# Designing a minibinder against tail completion protein gp17

The target was gp17, a tail completion protein from Bacillaceae, and the sequence used may be a single domain of it. The site spanned its N terminus, several helices and neighboring strands and loops.

Target sequence: MDSLDMFYQALKADPYISEQVGPRIKYYEYPESGDVDKPYMVLEEIAPSEPGSYADGTWLTLSVFVHVEIWSPNRTTTRLLAEKVRDHIWDTFKIRQVGGLTEYDNEVFRDARRYQGSVYREDLDQL

The binder was a helical miniprotein of 94 residues, which at first could not be reliably placed on the target.

Starting sequence: SEEIRRLLEEVVRLLREYMPDAPGVEEFERLLAEATPSEREIAREFLEILAEALRRIKEERGKVSPEEEMRKANEAYIFMLILRVLLRRAIAAR

Folding the sequences together gives this model.
Amino acid sequence: MDSLDMFYQALKADPYISEQVGPRIKYYEYPESGDVDKPYMVLEEIAPSEPGSYADGTWLTLSVFVHVEIWSPNRTTTRLLAEKVRDHIWDTFKIRQVGGLTEYDNEVFRDARRYQGSVYREDLDQL
Amino acid sequence: SEEIRRLLEEVVRLLREYMPDAPGVEEFERLLAEATPSEREIAREFLEILAEALRRIKEERGKVSPEEEMRKANEAYIFMLILRVLLRRAIAAR
């Protein structure tokens, strides 16, 4: 179980993301057989997650560094999905966007953002 | 569902061997009672992944260092807490 599983399950739980993307959230690459006329997402782990900041034999944080791509034939849909992912990831994990870019090529819009930070045990316990 | 309850009981039992303070079955049952079918399916997938991870930690005992064993247990604990957060937020939004 890694940060990709964490992101995948959290993103799937959001009603808007689930409605727009459905099952089209893949790790590292989108299959050639996949539907490209609808929005899809690609997740990539940039660095392995590791527990850290131990106190009294227990962890206090988990490091996260994940890349999220959104591909869609519609500019507004791509932007809205990207904003929803950013906000949902912040609301769930307190992990913020640390970079990103947008591209348009061959009538397909791409939004690629990176999320980096630490998930704090105390924050999850209180939520 | 009976499958979700079995997974939950297994996950809590295995996780509490490392973290006695881990959330209990009763807390999650209350959340799942308020969950939609879609949210229960998400929970089932979470619990299935957690159960598999925890079983592997137990199988690897003695083959990996105690530090590596505890690191993996902490990751599983984090995923359990994330499931709780996702369920709580979904219920609160209604």

All structures here were computed, so every effect on binding is a prediction rather than a measurement. Each variant was compared with the parent sequence, meaning the best design up to that point. Mutations always refer to the binder.

## Helix 3 and the target backbone

S38R replaced a serine in helix 3, whose contacts were unknown in the unplaced starting design. In the S38R variant, predicted recognition of the target was improved over the parent sequence. R38 hydrogen-bonded to the backbone of target K12 and A13, probably because arginine's long reach let it donate to carbonyls that serine could not. The mutation was kept.

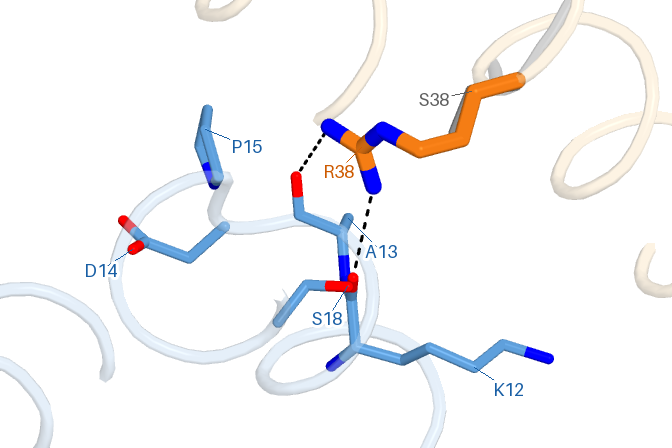
S38R near target K12 and A13, with the old side chain in gray, the new one in orange and target residues in blue. Only one of the repeated predictions is pictured each time, with dashes for its possible hydrogen bonds; only those that persist from model to model count as bonds in the text.

## The face of helix 4

I82T changed an isoleucine that lay against target M6, F93 and L124. The variant showed much poorer predicted binding, with no dependable placement. Threonine keeps the branched shape but is smaller and polar, which likely suited this hydrophobic cluster badly.

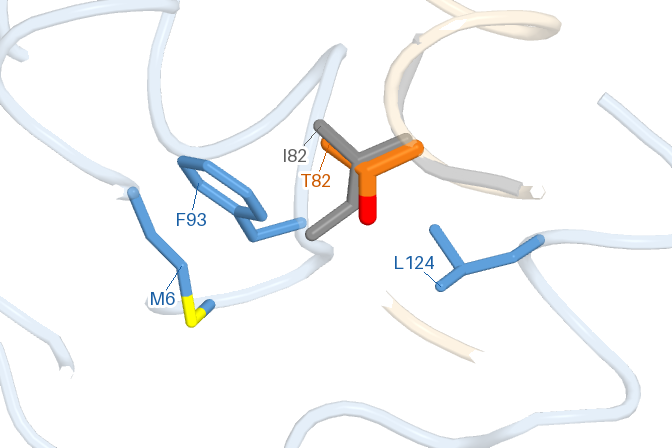
I82T overlaid on the parent pose, with target M6, F93 and L124.

E75F replaced a glutamate that only grazed target M1 and L62. For E75F, computed binding to the target was much higher. The ring contacted target M1, D2, M6, S49 and L62, while binder I49 gained contact with Q9 and binder I78 with W59. A broad hydrophobic side chain apparently filled a space that a carboxylate could not use. F75 joined R38 in the parent sequence.

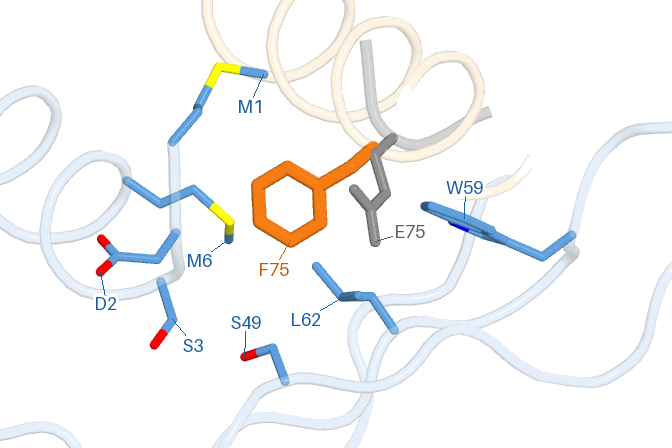
E75F among target M1, D2, M6, S49 and L62.

L81F enlarged a leucine resting on target L124. In this variant, predicted recognition was far poorer than in the parent sequence, and the binding mode became uncertain. The rigid ring may have been too bulky there.

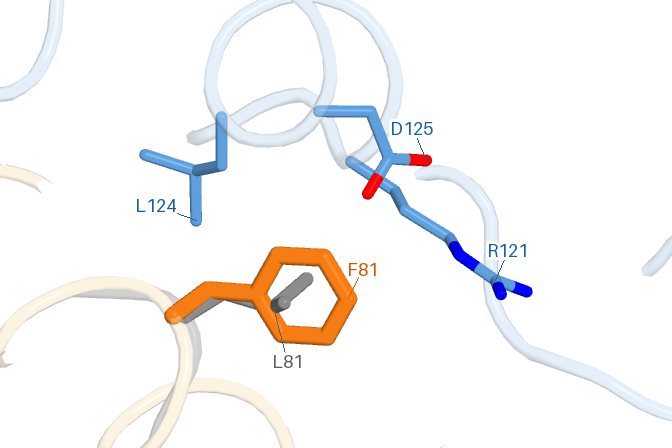
L81F beside target R121, L124 and D125.

Y77F and R89L came together. Binder Y77 had lain against target R121, while binder R89 hydrogen-bonded to H88 and T92 and formed a salt bridge with D91. The double variant showed much poorer predicted binding and no reliable complex. Leucine could make none of arginine's polar bonds, a plausible cause, though the lost tyrosine hydroxyl may also have mattered.

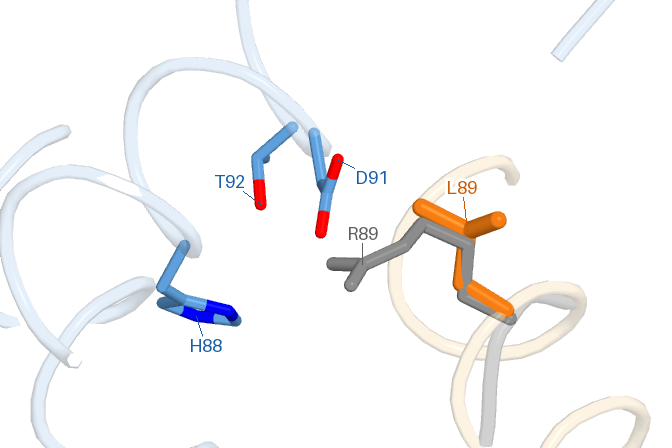
R89L overlaid on the parent pose, with target H88, D91 and T92.

L86P altered a leucine touching target A10, A13 and T92. For L86P, predicted binding was much lower, and the binder's position was unresolved. Proline lacks the backbone NH that a helix needs, so it probably distorted helix 4 as well as removing a hydrophobic contact.

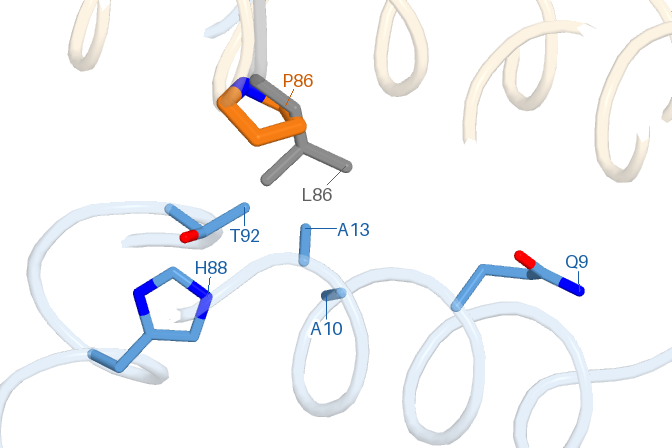
L86P overlaid on the parent pose, with target A10, A13 and T92.

## Loop and helix positions around the site

D21E, at a loop residue with no consistent target contact, was paired with R89D, at the arginine bonded to target H88, D91 and T92. Predicted recognition was far poorer than in the parent sequence, with no trustworthy placement. An aspartate facing target D91 would turn attraction into repulsion, although the two mutations were not separated.

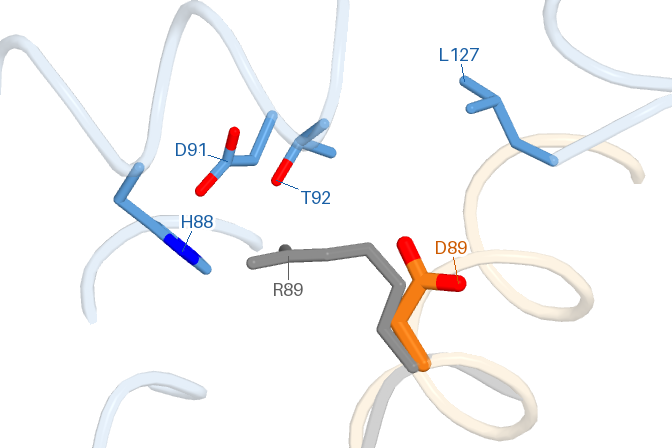
R89D overlaid on the parent pose, with target H88, D91 and T92.

F46Y added a hydroxyl to a helix 3 phenylalanine that leaned on target Q9. The variant showed much poorer modeled binding and lost its defined pose. The contacts did not reveal why, but the position may have lacked room or a partner for the hydroxyl.

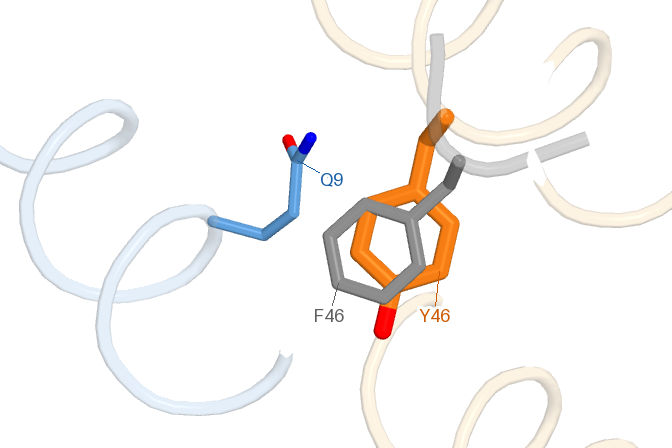
F46Y next to target Q9.

L81A shortened the leucine on target L124. For L81A, predicted binding was lower. Alanine still touched L124, and binder R88 gained contact with target L127. Taken with L81F, this suggested a preference for medium size, with alanine covering too little and phenylalanine crowding the site.

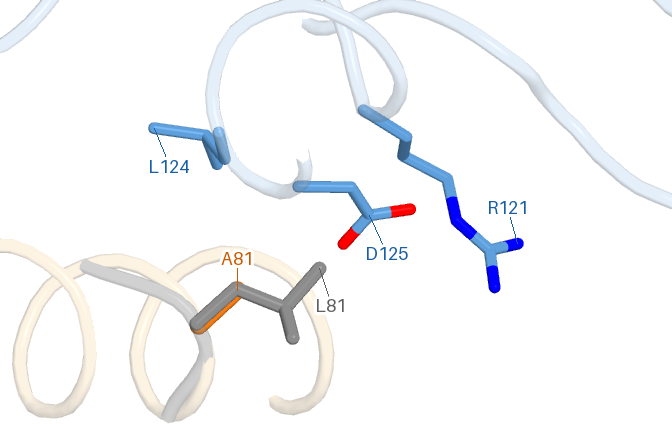
L81A beside target R121, L124 and D125.

Y77L and R89M jointly replaced the tyrosine against target R121 and the arginine paired with target D91. In this variant, computed recognition was far poorer than in the parent sequence, and no clear complex emerged. Methionine has length but no charge. All three variants lacking R89 fared badly, which pointed to its polar bonds, yet each carried a second mutation.

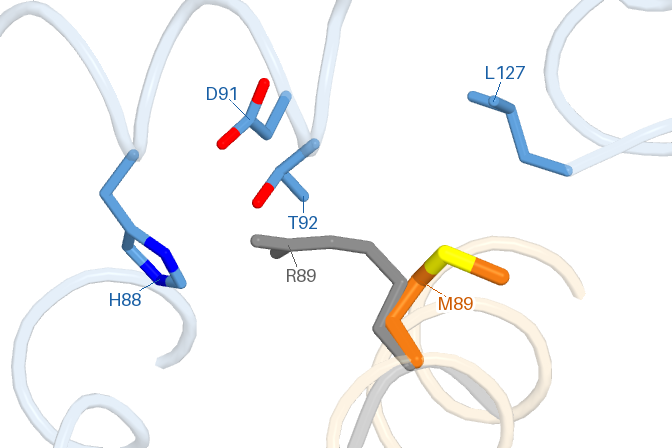
R89M overlaid on the parent pose, with target H88, D91 and T92.

## The target's N terminus

F75L exchanged the ring that contacted target M1, D2, M6, S49 and L62 for a smaller hydrophobic group. The variant showed much poorer predicted binding. The binder adopted a different pose, with L75 against target L127. Hydrophobicity alone therefore seemed insufficient, and the ring's size or flatness probably helped set the orientation.

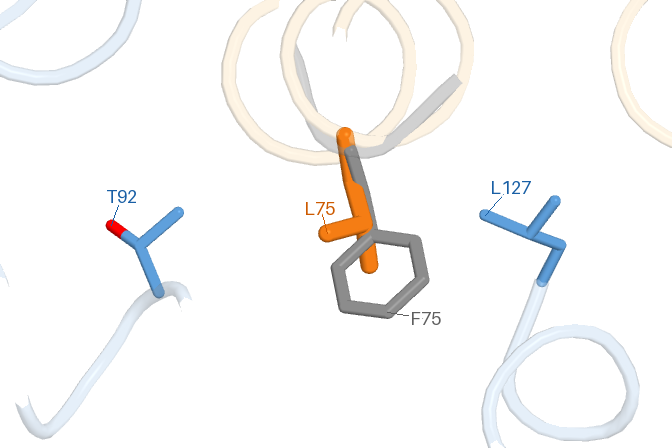
F75L with target T92 and L127, the parent binder overlaid on the variant's pose.

A76R lengthened an alanine that just brushed target M1. For A76R, predicted binding was much lower, without a settled pose. So light a contact explained little, but a long, charged side chain may not have fitted beside F75.

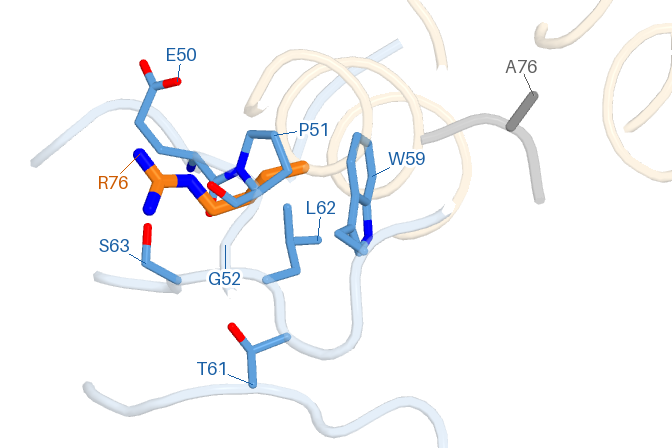
A76R overlaid on the parent pose, with target E50, P51, W59 and L62.

F79R replaced a ring lying across target M1, D5, M6 and Q9. Predicted recognition was far poorer than in the parent sequence, and the binder could not be placed reliably. Although target D5 offered an opposite charge, covering the two methionines was probably worth more than a possible salt bridge.

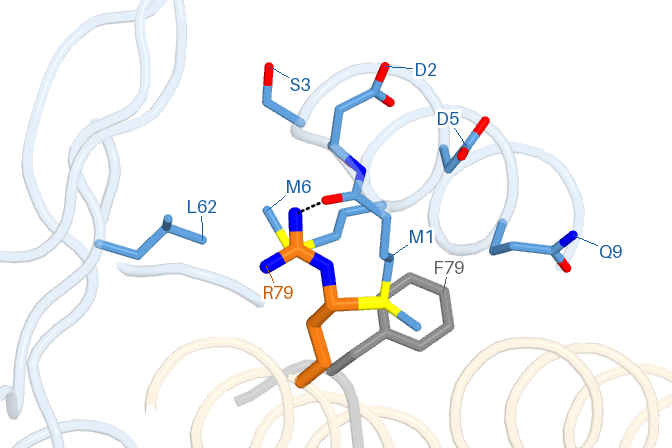
F79R among target M1, D5, M6 and Q9.

## Around target P51, Q9 and M6

M19F and R71K were made together. Binder M19 sat in a loop without lasting target contact. Binder R71, in helix 4, hydrogen-bonded to the backbone of target S49, formed a salt bridge with E50 and touched P51. The double variant showed better predicted binding. K71 retained the E50 and P51 contacts but lost the hydrogen bond, and F19 made no regular contact either. The contacts did not account for the gain, and neither mutation could be credited alone. Both were carried forward.

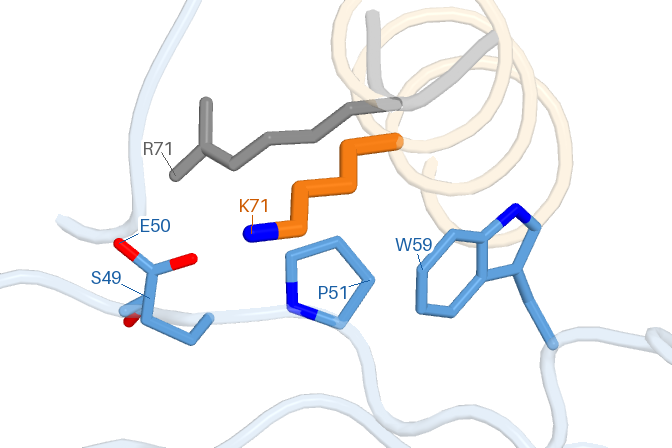
R71K near target S49, E50 and P51.

F46M replaced the phenylalanine on target Q9 with a flexible side chain. For F46M, predicted binding was higher. M46 still touched Q9, binder E45 gained a hydrogen bond to Q9, and binder I42 and I78 gained contacts with target K12 and L124, respectively. The contact of binder I49 with Q9 and the salt bridge from binder K71 to E50 disappeared. Given the F46Y result, a slimmer nonpolar residue perhaps let helix 3 settle more closely. M46 entered the parent sequence.

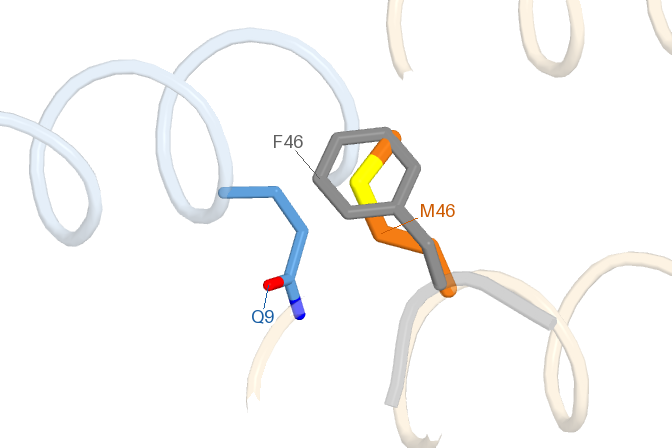
F46M next to target Q9.

F75E restored the original glutamate in place of the ring, which now touched target M1, D2, M6 and L62. In this variant, predicted recognition was far poorer than in the parent sequence. Of those partners, E75 retained only L62. Binder I78 gained contact with M6 and binder F79 with Q9, but binder E45 lost its hydrogen bond to Q9. The reversal supported the inference that this patch favored a large nonpolar surface.

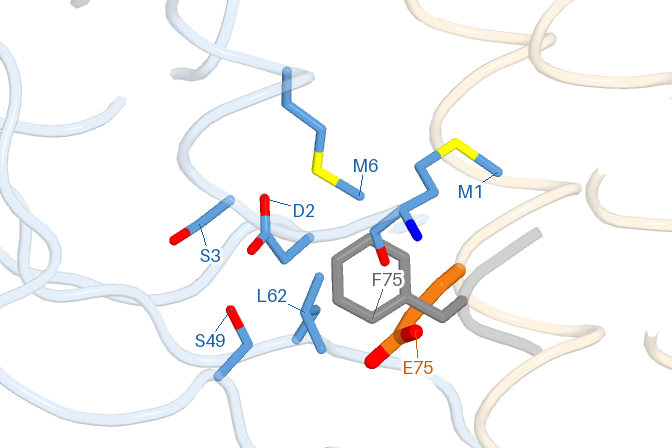
F75E among target M1, D2, M6 and L62.

## The interface as a whole

The best design carried M19F, S38R, F46M, R71K and E75F. Its predicted binding was far better than that of the starting design, and its interface was modeled with confidence.

Final sequence: SEEIRRLLEEVVRLLREYFPDAPGVEEFERLLAEATPREREIAREMLEILAEALRRIKEERGKVSPEEEMKKANFAYIFMLILRVLLRRAIAAR

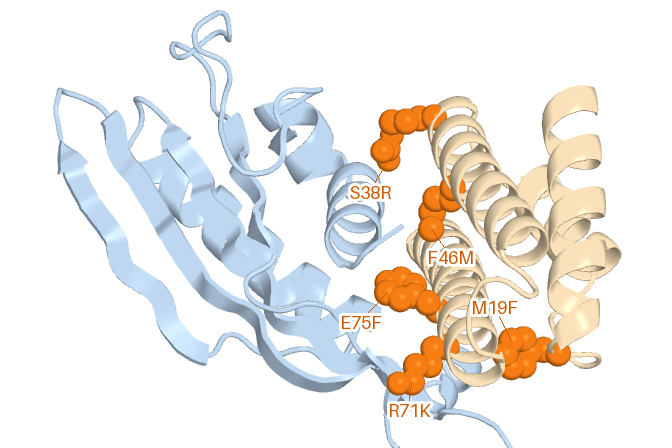
The final complex, with the target in pale blue, the binder in pale orange and side chains that differ from the start as orange spheres.

The predictions favored a hydrophobic face on binder helix 4. Phenylalanines at 75 and 79 covered target M1 and M6, isoleucine at 82 met M6, F93 and L124, and leucines at 81 and 86 rested on L124 and on A10 and A13, respectively. On helix 3, methionine at 46 suited target Q9 better than an aromatic ring.

Polar contacts bordered this core. The models favored arginine at 38 for the backbone of target K12 and A13 and, less certainly, arginine at 89 for H88, D91 and T92. Binder E45 and R84 also paired with target K12 and D125, though neither position was varied.

The predictions disfavored charge at 75 or 79, leucine at 75, threonine at 82, a much larger or smaller residue at 81, arginine at 76, tyrosine at 46 and proline at 86 within the binding helix.